Biochemist: The target is an ArsR family transcriptional regulator from Actinomycetes: MDEVIHAPVRFSIVAALAGVDYADFATIRDAVEVTDSTLSKQASVLEKAGYVKVSKGYVGKRPRTWLSLTRDGRRAYASHLAALRAIAGG

The starting nanobody, numbered sequentially like the target, is: QVQLVESGGGLVQAGDSLTLSCAASGRTFDIAVMGWFRQHPGKEREFVASILFFVDRTYYADSVKGRFTISRDDVKNMVYLQMNSLKPEDTAVYYCAASTGSRISRSSRSYDYWGQGTQVTVSS

Modelled complex:
């Protein structure tokens, strides 16, 4: 069990990112149903763990923060899912 | 609000190279990603390659890695697909696609705008 990913909010963030190459901050905030502050804090924990990359840039005139899983993050998520399936009786 | 026009398709021999072009017009300022998909007869569109506009990243389907290169020219509002070492299995209608959305993936569902397609036929 990966303790960084095990936390419910962090697991939800990683799960939402696993299905895309990138998603913007607001999209992940809404998908996980948390506040801006909560997402910022939890994404920082994931970034420090090397699982999430935070990219800043513009699309048009709109500043955007983009989130993506790193290769390590995708590997850690896959291992975490395998552990969860074993616990659930797989 | 965004129009995409592909060009450069045609009939070539196996082993040949071909460059596809995609011209974007309209409200292009908000484009976050452009890509290429292809559709084999009787199949769903499949991802070929993409180029992101907000970071320096490109993605390729495994079947084209090392043979195809996606690039762009911001001045001309053009995206290119350089296709080298073409095989008969590369025969398909190739579509240019663009997204202004907030999710970037390799699924055709993440793309909002599509060209009419250009036929590439690779004979053995």

Structural biologist: Every structure and every effect on binding discussed here is computed rather than measured.

Biochemist: What does Ile104→Ala do in the nanobody's CDR3?

Structural biologist: Predicted affinity is much lower. In the parent sequence, Ile104 packs against the target's Tyr22 and Trp66, while its backbone hydrogen-bonds to the backbone of target Asp21 and Tyr22. The mutant has no reliable pose, suggesting that a methyl group is too small to anchor the loop against those rings.

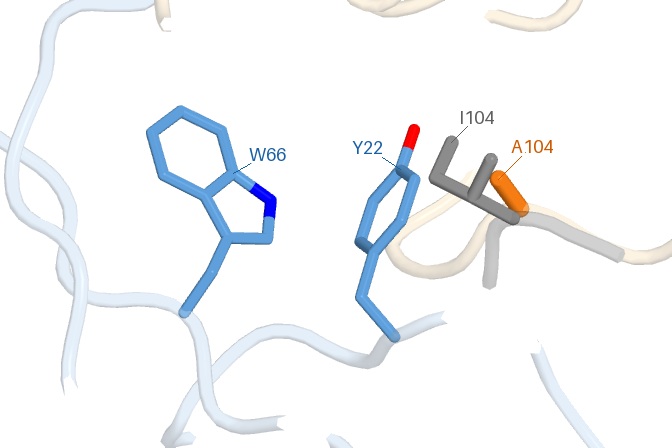
Ile104→Ala by target Tyr22 and Trp66, with the old side chain gray, the new one orange and the target blue. Dashes in these pictures mark polar contacts in a single prediction; some don't hold up in repeat predictions, and the text doesn't count them.

Biochemist: And Val55→Thr in CDR2 with Thr100→Leu in CDR3?

Structural biologist: The pair lowers predicted affinity sharply. Val55 rests on the target's Tyr22, whereas Thr100 has no stable contact. The mutant cannot be placed confidently. Trading a methyl for a hydroxyl may spoil the packing, but either substitution could be responsible.

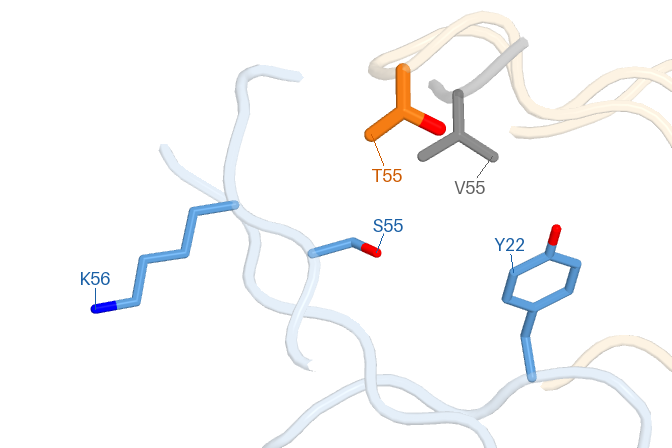
Val55→Thr with target Tyr22, Ser55 and Lys56.

Biochemist: What about Leu52→His in CDR2 plus Ile104→Leu?

Structural biologist: Predicted affinity is far lower, and no convincing complex forms. Both original side chains touch the target's Tyr22, so that ring meets two changes at once: a more polar neighbor and a differently branched one.

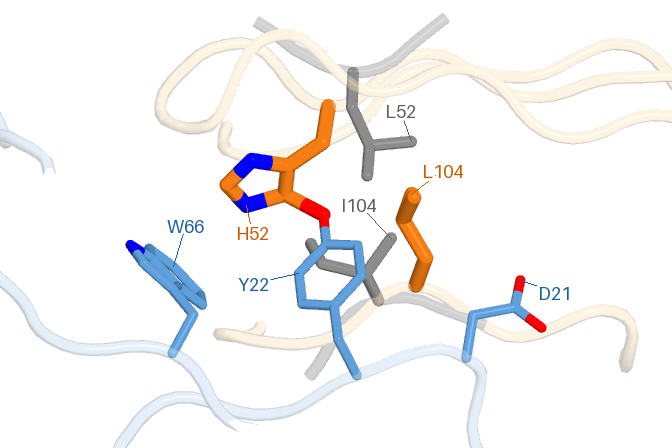
Leu52→His and Ile104→Leu with target Asp21, Tyr22 and Trp66.

Biochemist: How does Val55→Asn fare with Ser102→Phe in CDR3?

Structural biologist: Much lower in predicted affinity, with an uncertain pose. The parent's Ser102 lies against target Asp24, pairs with its backbone and hydrogen-bonds to target Thr27. Phenylalanine lacks the hydroxyl, and asparagine makes position 55 polar; either might matter.

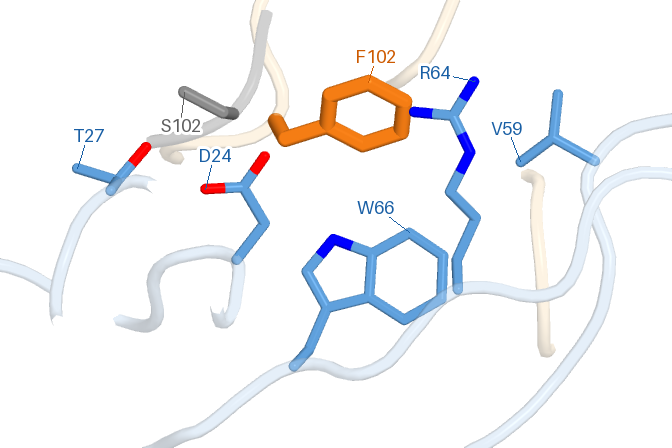
Ser102→Phe with target Asp24, Thr27, Val59, Arg64 and Trp66.

Biochemist: What happens with Asp30→Gly in CDR1?

Structural biologist: Predicted affinity falls steeply, and the pose becomes unreliable. Asp30 only grazes the target's Val59 and Gly60, so contacts don't explain this. Glycine might make the loop too flexible.

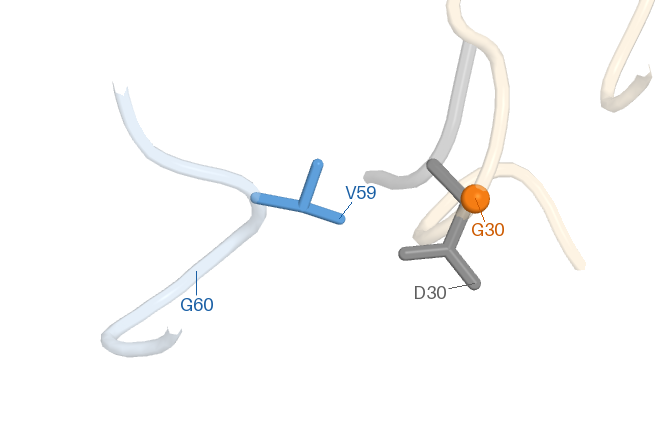
Asp30→Gly with target Val59 and Gly60.

Biochemist: And Val55→Asp?

Structural biologist: This mutant has far lower predicted affinity and no dependable pose. A carboxylate replaces the hydrocarbon touching the target's Tyr22, and keeping that charge partly away from water is probably costly.

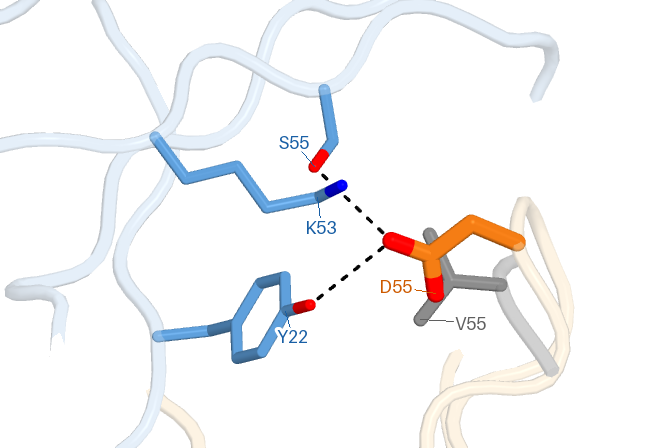
Val55→Asp with target Tyr22, Lys53 and Ser55.

Biochemist: Suppose Ser102→Asn comes with Ile104→Val?

Structural biologist: Then predicted affinity is much lower, with no clear docking position. Asparagine lengthens the residue beside target Asp24 and Thr27, while valine shortens the one reaching target Trp66. This mutant alone cannot separate their effects.

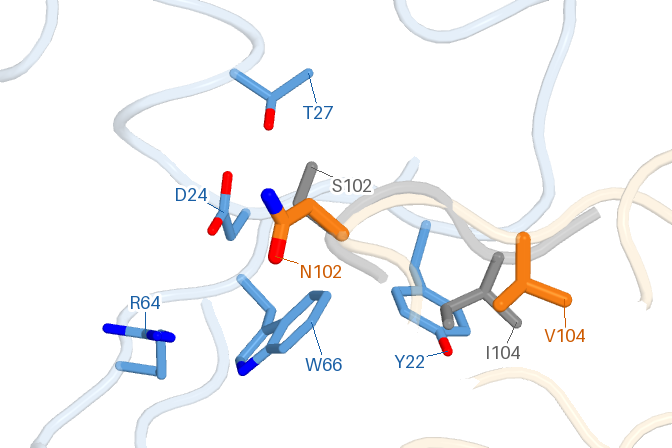
Ser102→Asn and Ile104→Val with target Tyr22, Asp24, Thr27, Arg64 and Trp66.

Biochemist: What does Val55→Phe give?

Structural biologist: Lower predicted affinity. The ring keeps the contact with target Tyr22 and adds target Ser55 and Trp66. However, the nanobody's Phe54 leaves Tyr22 and picks up target Tyr58, its Ala32 loses target Val59, and its Phe29 loses a backbone hydrogen bond to target Gly60. The extra bulk seems to displace useful neighbors.

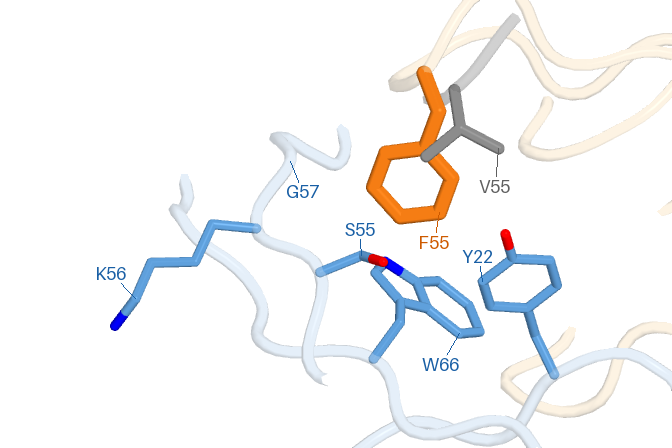
Val55→Phe with target Tyr22, Ser55, Lys56, Gly57 and Trp66.

Biochemist: And Ile104→Phe?

Structural biologist: Predicted affinity drops a long way. The backbone hydrogen bonds survive, but the ring lies against target Asp21 instead of Tyr22 and Trp66, and the nanobody's Val55 also loses Tyr22. Its Arg103 gains a contact with target Ala23, and its Arg106 a backbone hydrogen bond to Asp21, apparently without compensating. The ring probably cannot fit where isoleucine does.

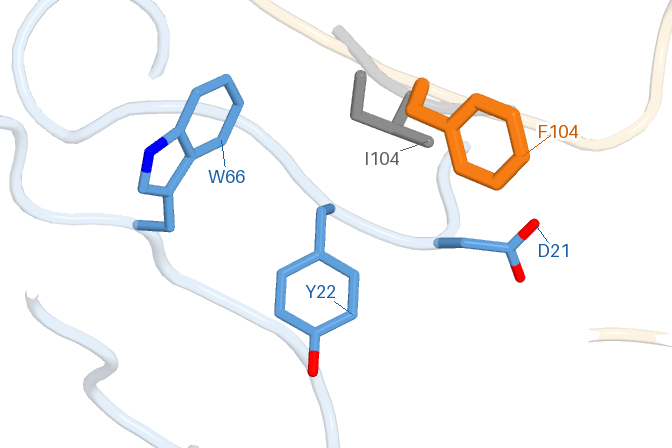
Ile104→Phe with target Asp21, Tyr22 and Trp66.

Biochemist: How about Ile104→Glu?

Structural biologist: Predicted affinity is much lower, and the nanobody finds no settled position. A negative charge is likely a poor replacement for hydrocarbon against the target's Tyr22 and Trp66, especially near its acidic Asp21.

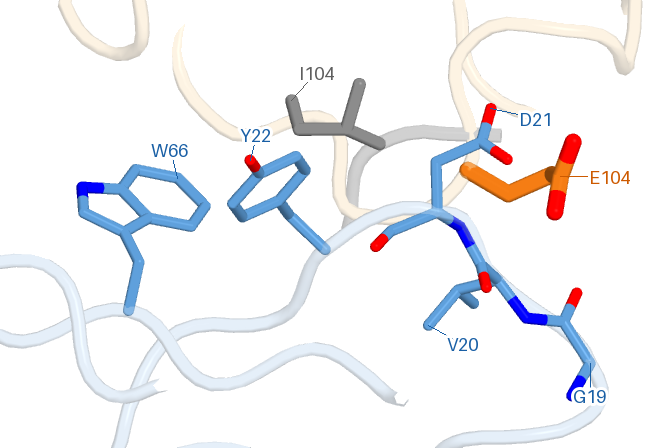
Ile104→Glu, overlaid on the parent's pose, with target Gly19, Val20, Asp21, Tyr22 and Trp66.

Biochemist: What comes of Asp30→Val with Leu52→Gly?

Structural biologist: A large fall in predicted affinity, with no trustworthy pose. Glycine removes the side chain that meets target Tyr22, and valine changes a residue that just brushes target Val59 and Gly60. Either could contribute.

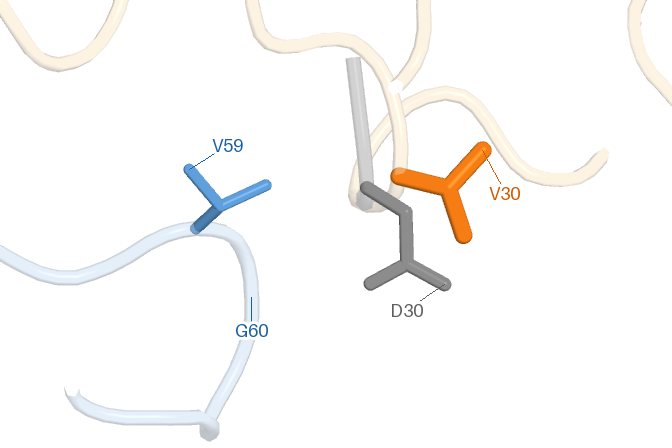
Asp30→Val, overlaid on the parent's pose, with target Val59 and Gly60.

Biochemist: And Ile104→Val by itself?

Structural biologist: Predicted affinity is lower. Valine keeps the backbone hydrogen bonds and the packing on target Tyr22 but no longer reaches Trp66, so isoleucine's extra carbon seems to matter. The nanobody's Arg57 also comes near the target's Lys53, a possible repulsion. The decline is milder than with Ser102→Asn added, which implicates that asparagine too.

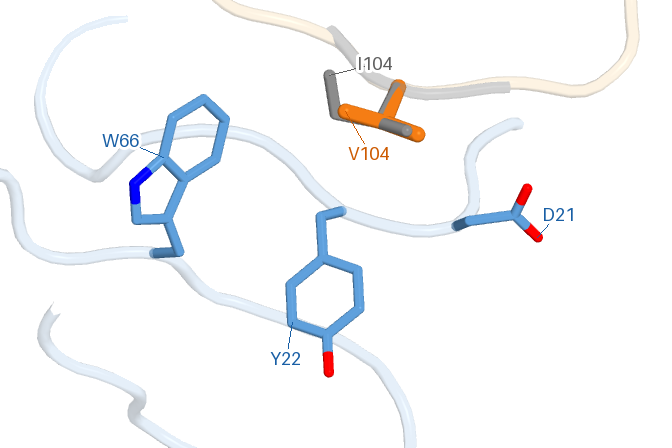
Ile104→Val with target Asp21, Tyr22 and Trp66.

Biochemist: What of Ser102→Thr together with Ile104→Ser?

Structural biologist: They leave predicted affinity far lower and the pose unresolved. Threonine retains a hydroxyl that might serve target Thr27, but serine offers little to target Tyr22 and Trp66. Given the alanine result, position 104 could be explanation enough.

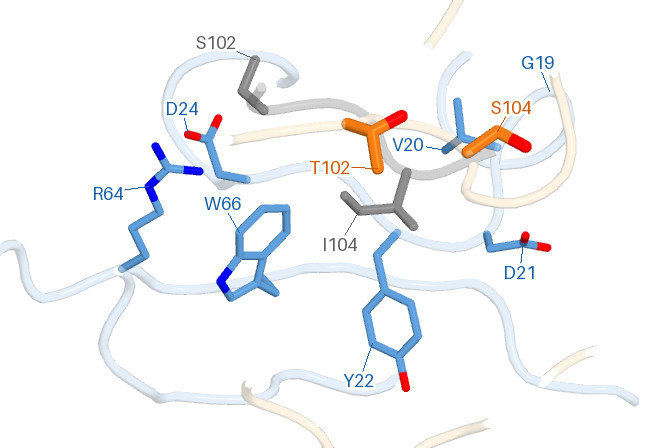
Ser102→Thr and Ile104→Ser, overlaid on the parent's pose, with target Gly19, Val20, Asp21, Tyr22, Asp24, Arg64 and Trp66.

Biochemist: What does Ser105→Asp do in CDR3?

Structural biologist: It makes predicted affinity much lower. Aspartate touches target Val20 just as serine does, while the nanobody's Val55 loses target Tyr22. That modest change hardly explains the drop; an acid beside nonpolar Val20 and near the target's Asp21 may be unfavorable.

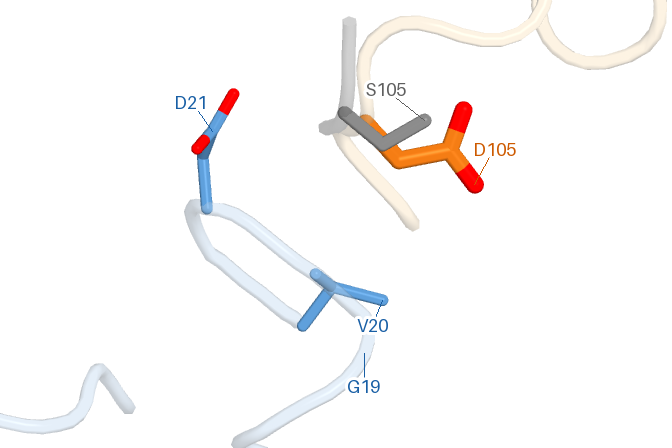
Ser105→Asp with target Gly19, Val20 and Asp21.

Biochemist: And Ala32→Val in CDR1 with Arg103→Ile in CDR3?

Structural biologist: Predicted affinity is higher. Val32 keeps alanine's contact with target Val59 and also reaches Trp66. Ile103 packs against target Val20 and Thr27 as arginine does, but without a charge. The nanobody's Val55 loses target Tyr22. Better nonpolar packing is a plausible cause, though neither substitution can be credited alone. Both carry forward into the new parent sequence.

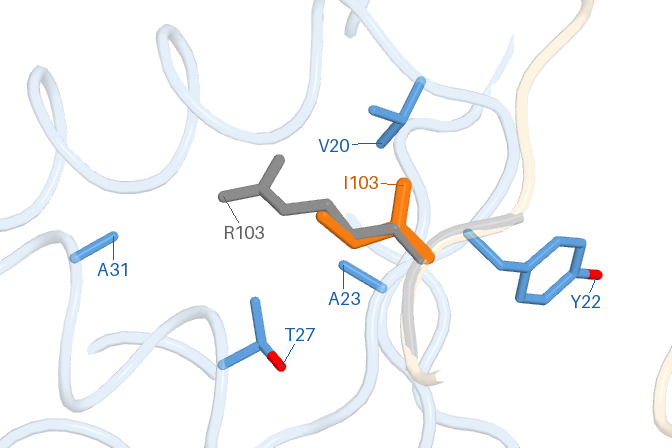
Arg103→Ile with target Val20, Tyr22, Ala23, Thr27 and Ala31.

Biochemist: On that parent, what about Ser102→Tyr with Ser105→Met?

Structural biologist: Predicted affinity is much lower, and no pose is convincing. Two small residues become bulky, one beside target Asp24 and Thr27, the other against target Val20. Crowding at either could disrupt the loop's backbone pairing.

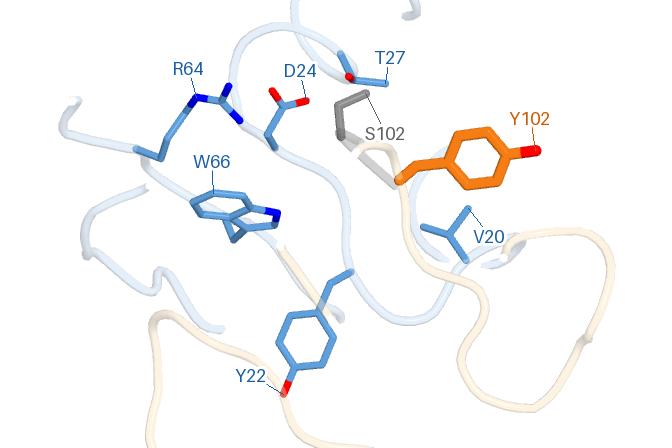
Ser102→Tyr with target Val20, Tyr22, Asp24, Thr27, Arg64 and Trp66.

Biochemist: How does Leu52→Val fare?

Structural biologist: This gives higher predicted affinity and joins the parent sequence. Valine packs against target Tyr22 just as leucine does, so the contacts don't reveal why. A compact, branched hydrocarbon may simply fit that ring better.

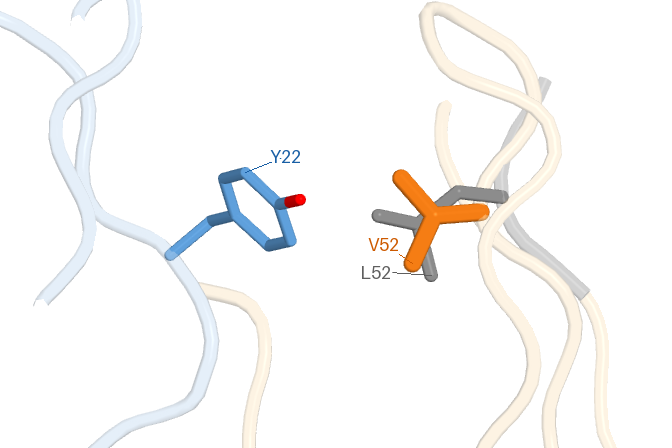
Leu52→Val with target Tyr22.

Biochemist: And Ser102→Val with Ile104→Arg?

Structural biologist: Predicted affinity is far lower than the parent's, with no credible pose. Valine has no hydroxyl to offer target Thr27, and arginine brings a long, charged chain to target Tyr22 and Trp66. Either could be the cause.

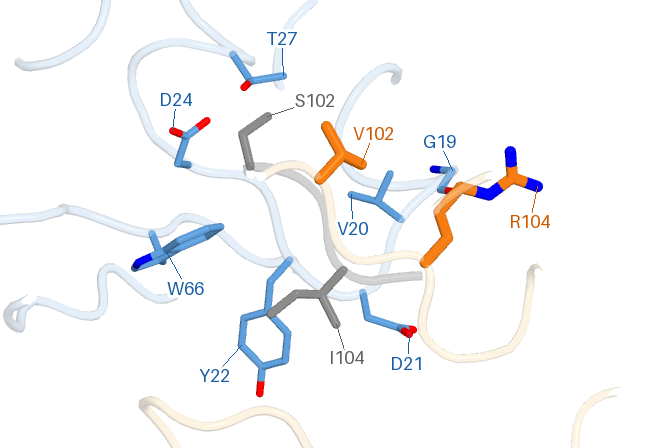
Ser102→Val and Ile104→Arg with target Gly19, Val20, Asp21, Tyr22, Asp24, Thr27 and Trp66.

Biochemist: Which design comes out best overall?

Structural biologist: The one with Ala32→Val, Leu52→Val and Arg103→Ile. Its predicted affinity is much higher than at the start, and its interface is modelled confidently: QVQLVESGGGLVQAGDSLTLSCAASGRTFDIVVMGWFRQHPGKEREFVASIVFFVDRTYYADSVKGRFTISRDDVKNMVYLQMNSLKPEDTAVYYCAASTGSIISRSSRSYDYWGQGTQVTVSS

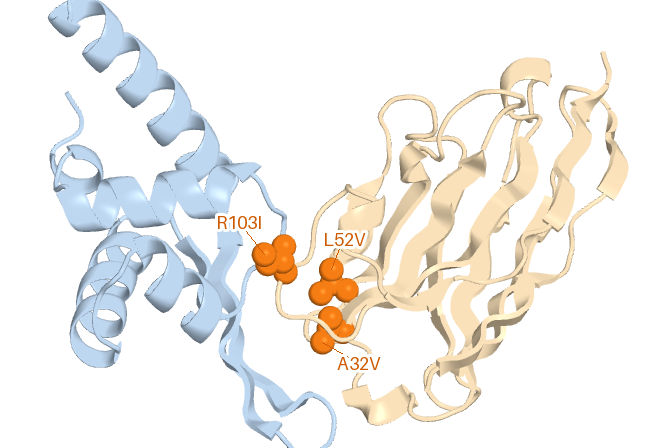
The final complex, with the target pale blue, the nanobody pale orange and the substituted side chains as orange spheres.

Biochemist: So what does this target want from a binder?

Structural biologist: The predictions favor closely fitted nonpolar side chains around the target's Tyr22 and Trp66. The nanobody's Ile104 and Phe54 touch both, its Val52, Val55 and Tyr59 meet Tyr22, and its Val32 spans Trp66 and target Val59. Its Ile103 covers target Val20 and Thr27.

They also favor keeping the polar framework. Nanobody Ser102 and Ile104 pair with the backbone of target Asp24, Asp21 and Tyr22, and Ser102 also hydrogen-bonds to target Thr27. Nanobody Phe29 bonds to target Gly60, Gly101 to target Arg64, and Arg106 forms a salt bridge with target Asp21.

On the nanobody, the predictions argue against smaller, aromatic or charged replacements for Ile104, an acid or a large ring at 55, an acid at 105 and glycine at 30. Serine looks safest at 102, although it never changes alone.